Scientist: The target is a DUF2642 domain-containing protein from Hymenobacteraceae, possibly just one domain of it, and the binder is a nanobody.

Target sequence: MGKRQRRFFQPQIEQEVHQLLGHTIQLVHRQGYMVTGTLQAVQDGVLFVKDGRRHVHPLPLLDVEEIVLDLASDY

Starting nanobody: QVQLVESGGGLVQPGGSLRLSCAASRSLDDFLFVGWYRQAPGKERESVASHPRGYPTKYADSVKGRFTISRDNAKNTVYLQMNSLKPEDTAVYYCTTVDEDIDGPSWGQGTQVTVSS

Folding the sequences together gives this model.
Amino acid sequence: MGKRQRRFFQPQIEQEVHQLLGHTIQLVHRQGYMVTGTLQAVQDGVLFVKDGRRHVHPLPLLDVEEIVLDLASDY
Amino acid sequence: QVQLVESGGGLVQPGGSLRLSCAASRSLDDFLFVGWYRQAPGKERESVASHPRGYPTKYADSVKGRFTISRDNAKNTVYLQMNSLKPEDTAVYYCTTVDEDIDGPSWGQGTQVTVSS
Repeated sequence: MGKRQRRFFQPQIEQEVHQLLGHTIQLVHRQGYMVTGTLQAVQDGVLFVKDGRRHVHPLPLLDVEEIVLDLASDY
Repeated sequence: QVQLVESGGGLVQPGGSLRLSCAASRSLDDFLFVGWYRQAPGKERESVASHPRGYPTKYADSVKGRFTISRDNAKNTVYLQMNSLKPEDTAVYYCTTVDEDIDGPSWGQGTQVTVSS
């Protein structure tokens, strides 16, 4: 079953990332790799994303090309 | 749980200096981020100085050359040296950290800095 997704690109990421706190997101790094996890904190242009192994990754916002938010519905 | 206690705020004249301290309840080496934010009345909280682990220290443009973040790991204390203070620096200053084991950032209670004639 497909899920609703909302995609964010720069400069929208810089303007709106605080709204994503506490959400599970996928982040596409400018070098092409992805990080999936919960956005745990945003501090001074750095995103802190907790992955499925409970590790927290500091990721500079300027290095993020795209964020995908899964808007899952519970039924 | 991380406890952060700020101190060193006060009333100072324009051009003056203050050093803020932030005592942490655990080793500074446990933090992925340490920083200082400030909030003036009626304004949003804004970053002043920050040091994310593995990245260079950053300062807000409005404080570059005047403010310096530093630390003393033996005392588990982060400092903000503030020189050449201006009335627009008047705010409550907050120490903040990010830690791998705690959801979201940790914040202290804040310390008031007032720059006035």

Which site are we discussing?

Colleague: A mostly beta-strand surface between target Gln40 and Pro60, with Asp44 in a loop. Numbering is sequential along each chain, with no antibody scheme. All structures and binding effects here are computed predictions, not laboratory measurements.

Scientist: The first round is p.Phe33Leu in CDR1. The starting nanobody has no reliable pose, so Phe33 has no known partners. Is the prediction stronger binding, weaker binding or no change?

Colleague: Essentially no change, and we keep the start. The leucine variant has no reliable pose either, so it teaches little about this position.

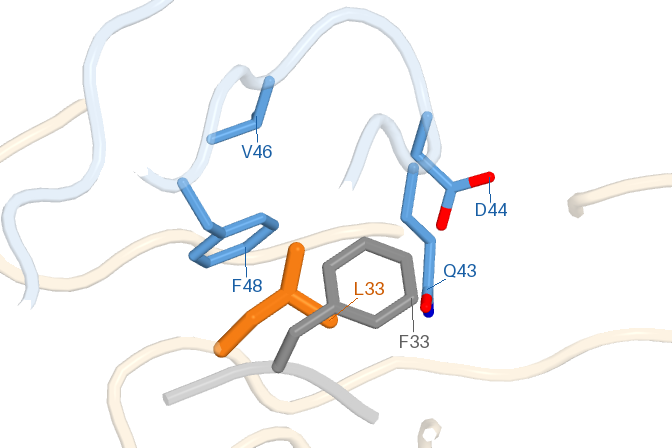
The p.Phe33Leu swap near target Gln43, Asp44, Val46 and Phe48, with the old side chain gray, the new one orange and target residues blue. Here and below, any dashes link polar atoms that lie close in one sampled model; a bond that most other predictions lack is treated as absent in the text.

Scientist: Is p.Ser50Leu, at an equally unplaced CDR2 serine, an upgrade or a downgrade?

Colleague: A predicted downgrade. A small hydroxyl gives way to a bulky hydrocarbon, but without a dependable pose, contacts cannot explain the loss.

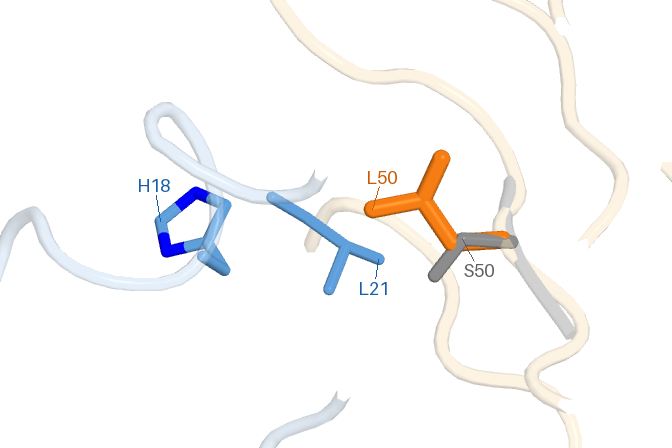
The p.Ser50Leu swap with target His18 and Leu21, the old binder laid onto the new pose.

Scientist: Does p.Lys58Gly, also in CDR2 and without established contacts, improve binding?

Colleague: No, a predicted regression. Glycine removes a positive charge and frees the backbone. Either could matter, but the placement remains uncertain.

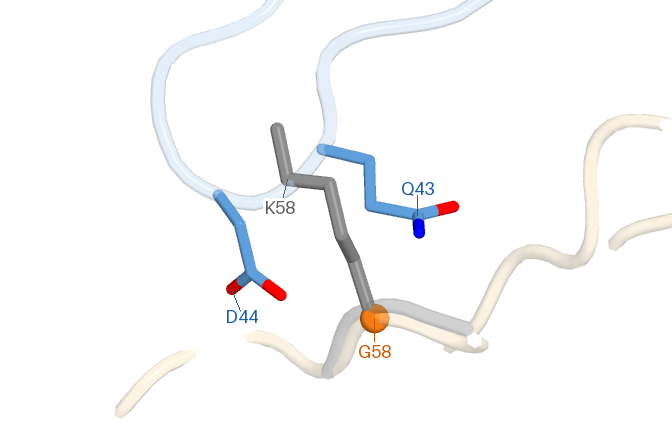
The p.Lys58Gly swap with target Gln43 and Asp44, the old binder laid onto the new pose.

Scientist: Leu32 in CDR1 has no assigned partner either. Does p.Leu32Lys undermine the starting design?

Colleague: Yes, predicted binding weakens, again with no trustworthy pose. Perhaps a long, charged side chain is unwelcome here.

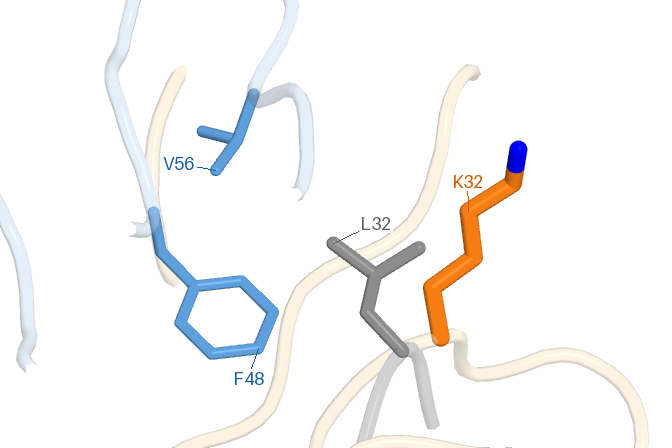
The p.Leu32Lys swap with target Phe48 and Val56.

Scientist: For p.Leu32Val, at that same unplaced leucine, is it stronger, weaker or unchanged?

Colleague: Stronger in the prediction, making it the best design so far. A credible pose emerges, with Val32 against target Phe48 and Val56. A compact hydrophobic group probably fits that patch better than the longer leucine or charged lysine.

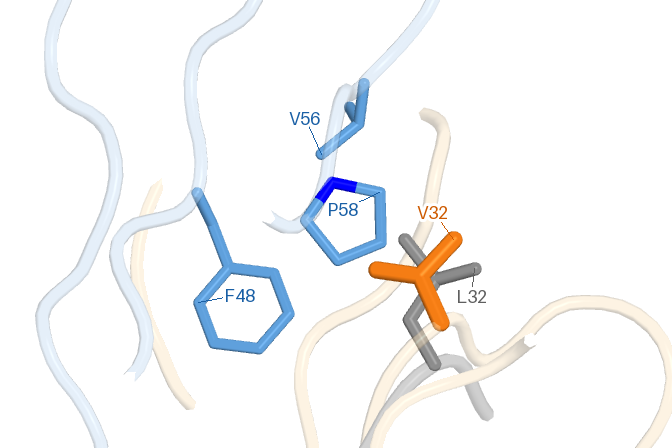
The p.Leu32Val swap with target Phe48, Val56 and Pro58.

Scientist: With Val32 carried forward, binder Lys58 forms a salt bridge with target Asp44 and hydrogen-bonds to its backbone. Is p.Lys58Val an upgrade or a downgrade?

Colleague: A large predicted downgrade, and the pose becomes unreliable. Valine, like glycine, has neither the reach nor the amino group that those interactions probably require.

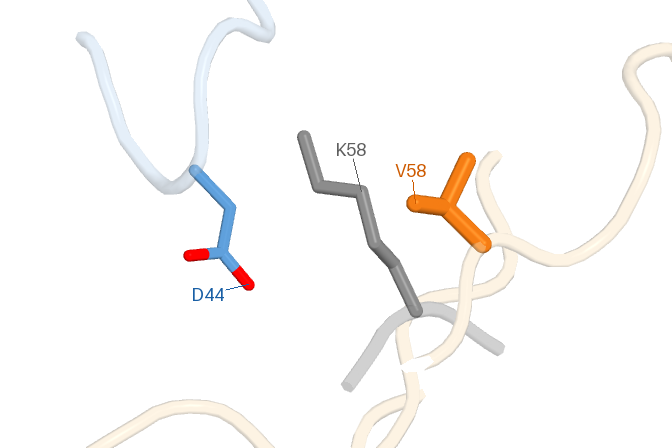
The p.Lys58Val swap with target Asp44.

Scientist: Binder Tyr55 in CDR2 rests on target Pro58 and Pro60 and hydrogen-bonds to the Pro58 backbone. Is p.Tyr55Ile an improvement?

Colleague: No, a steep predicted regression, with no credible pose left. Aromatic rings stack well against prolines, so isoleucine may fail for lack of a flat face, a hydroxyl or both.

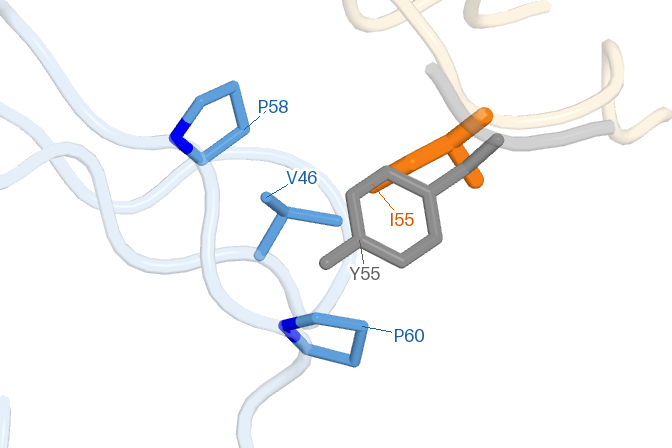
The p.Tyr55Ile swap with target Val46, Pro58 and Pro60.

Scientist: Binder Phe33 now lies against target Gln43 and Phe48. Does p.Phe33Ile undermine the best design so far?

Colleague: Yes, severely in the prediction, and the placement becomes uncertain. A branched chain probably cannot cover those residues as a ring does. The neutral leucine swap came before there was a clear interface to lose.

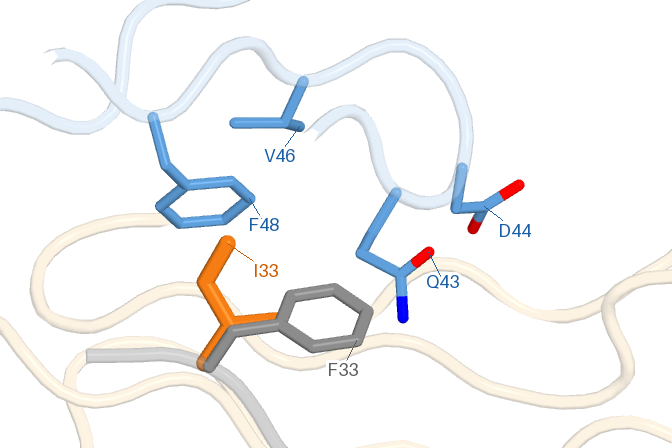
The p.Phe33Ile swap with target Gln43, Asp44, Val46 and Phe48, the variant laid onto the earlier design's pose.

Scientist: Binder Glu100 in CDR3 only grazes target Lys50, Arg54 and Val56. Does p.Glu100Tyr bind more strongly, more weakly or the same?

Colleague: Much more weakly, by prediction, and no dependable pose survives. Glutamate may complement the nearby positive charges even with little direct contact, or the ring may be too bulky.

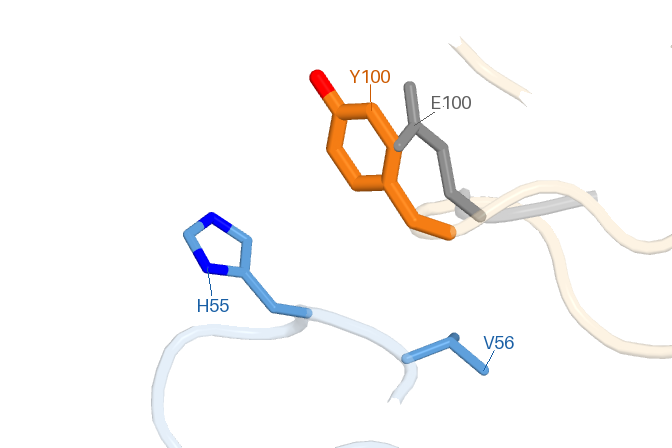
The p.Glu100Tyr swap with target His55 and Val56.

Scientist: Its CDR3 neighbor Asp99 brushes target Gln40 and Val56. Is p.Asp99Val an upgrade or a downgrade?

Colleague: A predicted downgrade. The Val99 backbone and binder Tyr37 gain hydrogen bonds to target Gln40 and Gln43 respectively, but binder Lys58 loses its salt bridge to target Asp44. The interface seems to shift, and new bonds need not mean a better fit.

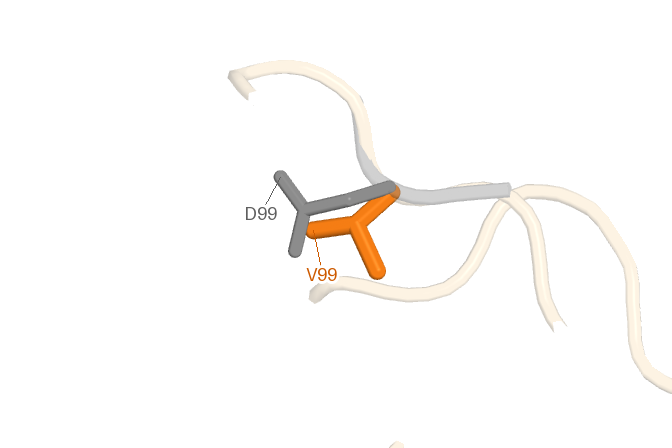
The p.Asp99Val swap, with no target residue close enough to draw.

Scientist: Back at Glu100, with its faint contacts to target Lys50, Arg54 and Val56, does p.Glu100His improve binding?

Colleague: No, a predicted regression, though milder than with tyrosine. Histidine skims the same residues, and the binder's Lys58 salt bridge disappears. Both replacements trade negative charge for a ring, so a flexible acid probably suits this spot.

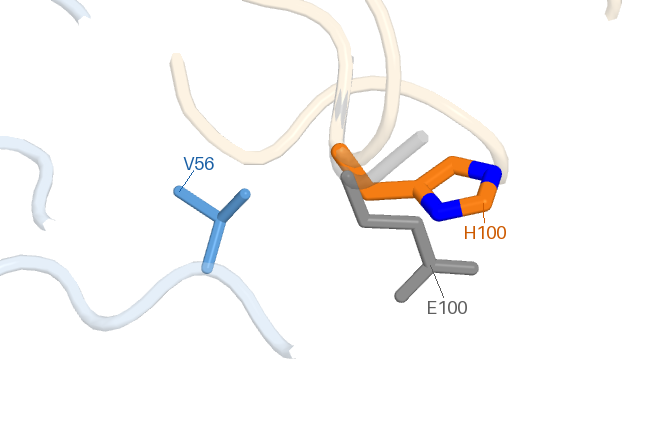
The p.Glu100His swap with target Val56.

Scientist: Binder Asp103 in CDR3 forms a salt bridge with target Lys50. Does p.Asp103Asn undermine the design?

Colleague: Yes, predicted binding falls and the pose becomes doubtful. Asparagine is nearly the same shape but neutral, which suggests the charge itself matters.

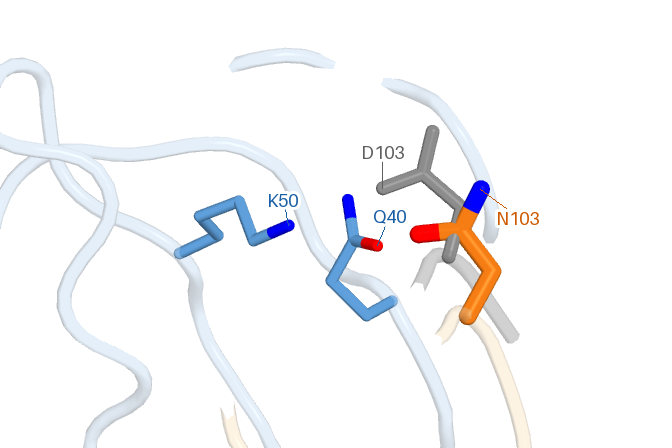
The p.Asp103Asn swap with target Gln40 and Lys50.

Scientist: Binder Pro52 in CDR2 sits against target Val46. Is p.Pro52Val stronger, weaker or unchanged?

Colleague: Predicted stronger, so it becomes the best design so far. Val52 reaches target Val46, Phe48 and Pro58, while binder Asp103 and the Gly104 backbone engage target Gln40. Binder Tyr55 loses its hydrogen bond and binder Lys58 its salt bridge, but wider hydrophobic coverage apparently outweighs that.

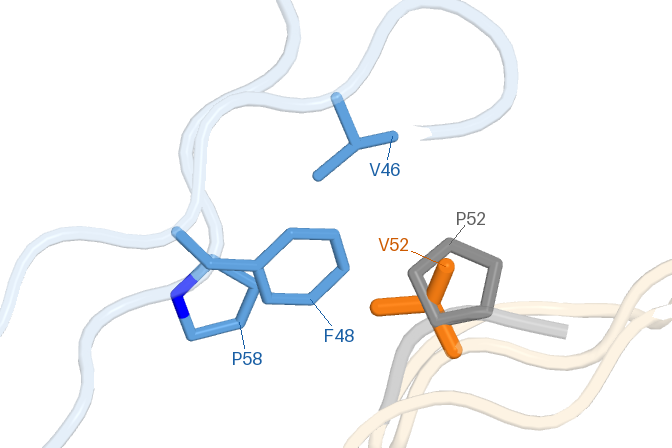
The p.Pro52Val swap with target Val46, Phe48 and Pro58.

Scientist: With Val32 and Val52 in place, binder Ser50 nestles against target Asp44 and hydrogen-bonds to it. Is p.Ser50Leu an upgrade or a downgrade in this setting?

Colleague: A large predicted downgrade, leaving no reliable pose. Leucine probably crowds the aspartate while offering its charge no polar partner.

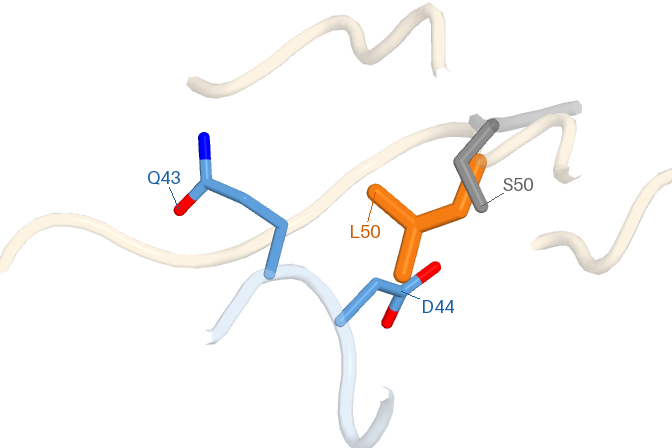
The p.Ser50Leu swap with target Gln43 and Asp44, the variant laid onto the earlier design's pose.

Scientist: Binder Phe33 currently contacts target Gln43, Asp44 and Phe48. Is p.Phe33Tyr an improvement?

Colleague: No, predicted binding is about level, so phenylalanine stays. Tyrosine keeps target Gln43 and Phe48 but not Asp44. Binder Val32 gains target Pro58, and binder Glu100 gains target His55 and a hydrogen bond to the Val56 backbone. The ring seems to do the work, with no net benefit from the hydroxyl.

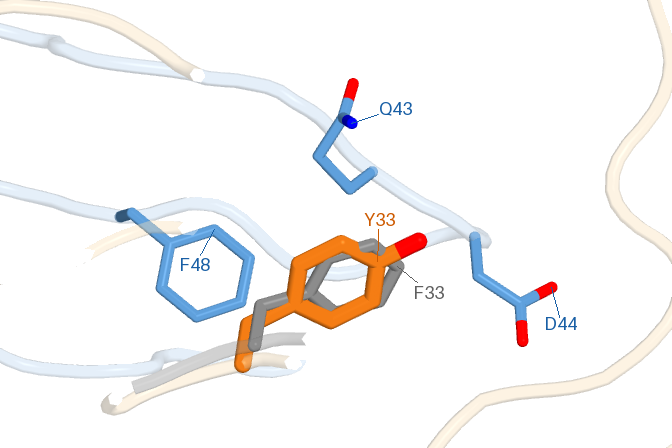
The p.Phe33Tyr swap with target Gln43, Asp44 and Phe48.

Scientist: Binder Ile102 in CDR3 makes no consistent contact with the target. Does p.Ile102Val undermine the best design so far?

Colleague: No, it is predicted to build on it, and we carry it forward. Val102 only brushes target Gln40 and Lys50, but binder Glu100 now lies against target His55 and hydrogen-bonds to the Val56 backbone. The smaller residue may let the loop settle, though those same gains brought no net benefit with p.Phe33Tyr, so the explanation is incomplete.

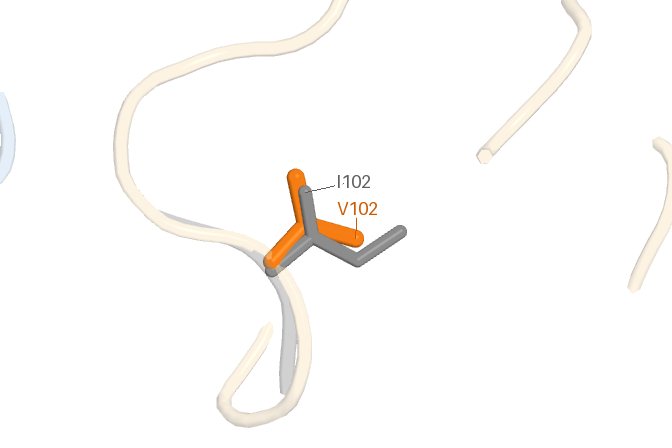
The p.Ile102Val swap, with no target residue close enough to draw.

Scientist: Binder Ser50 still touches and hydrogen-bonds to target Asp44. Is p.Ser50Ala stronger, weaker or unchanged?

Colleague: Predicted weaker, so serine stays. Alanine touches Asp44 without the hydrogen bond, and binder Ser47 loses its packing there. Binder Val52 regains contact with target Val46 and binder Lys58 recovers its salt bridge, yet that does not compensate. Together with leucine, this suggests that both small size and the hydroxyl matter.

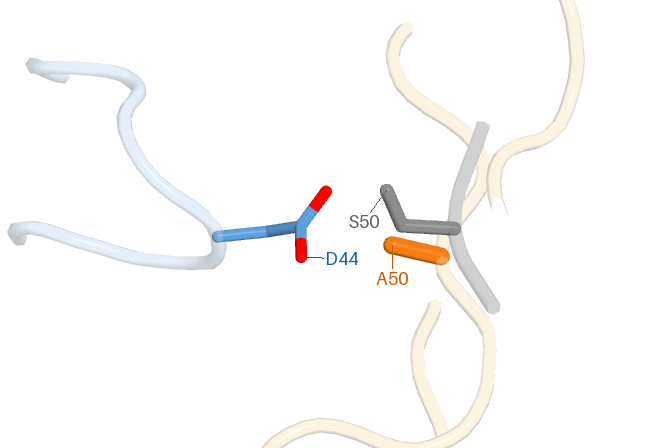
The p.Ser50Ala swap with target Asp44.

Scientist: Which design comes out best overall?

Colleague: The one with p.Leu32Val/p.Pro52Val/p.Ile102Val. It is predicted to bind far better than the start, with moderate confidence in the interface.

Its sequence is: QVQLVESGGGLVQPGGSLRLSCAASRSLDDFVFVGWYRQAPGKERESVASHVRGYPTKYADSVKGRFTISRDNAKNTVYLQMNSLKPEDTAVYYCTTVDEDVDGPSWGQGTQVTVSS

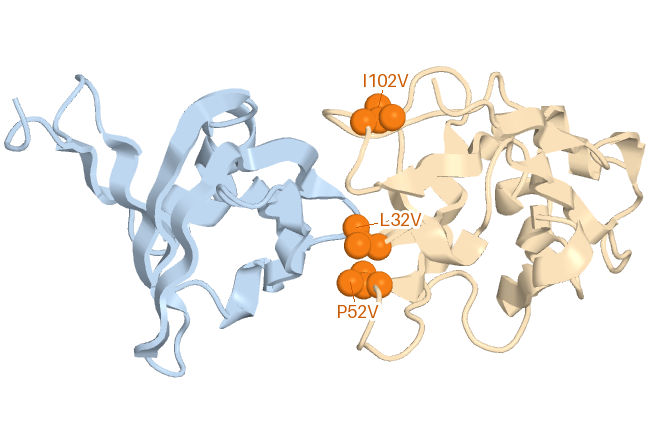
The whole final complex, with the target pale blue, the binder pale orange and side chains that differ from the start as orange spheres.

Scientist: What does this target want from a binder?

Colleague: The predictions favor hydrophobic cover around target Phe48, supplied by binder Val32, Phe33, Val52 and Val98. Compact valines suit binder positions 32 and 52, while 33 takes either phenylalanine or tyrosine. Binder Tyr55 lays another ring against target Pro58 and Pro60.

Target Asp44 draws hydrogen bonds, from binder Ser50 and framework Ser47, and to its backbone from framework Tyr37 and binder Lys58. That lysine looks worth keeping, although its salt bridge is dispensable.

In CDR3, the predictions favor keeping the acids: Asp103 pairs with target Lys50, Glu100 lies along target His55 and Val56, and Asp99 does better than valine. Valine is preferred to isoleucine at binder position 102. Binder Thr96, Gly104 and Pro105 also meet target Gln43, Gln40 and Ala41 respectively, though no swap tests them.

The changes to avoid, by these predictions, are lysine at binder position 32, isoleucine in place of the rings at 33 and 55, bulk or a missing hydroxyl at 50, short nonpolar residues at 58, and loss of negative charge at 99, 100 or 103.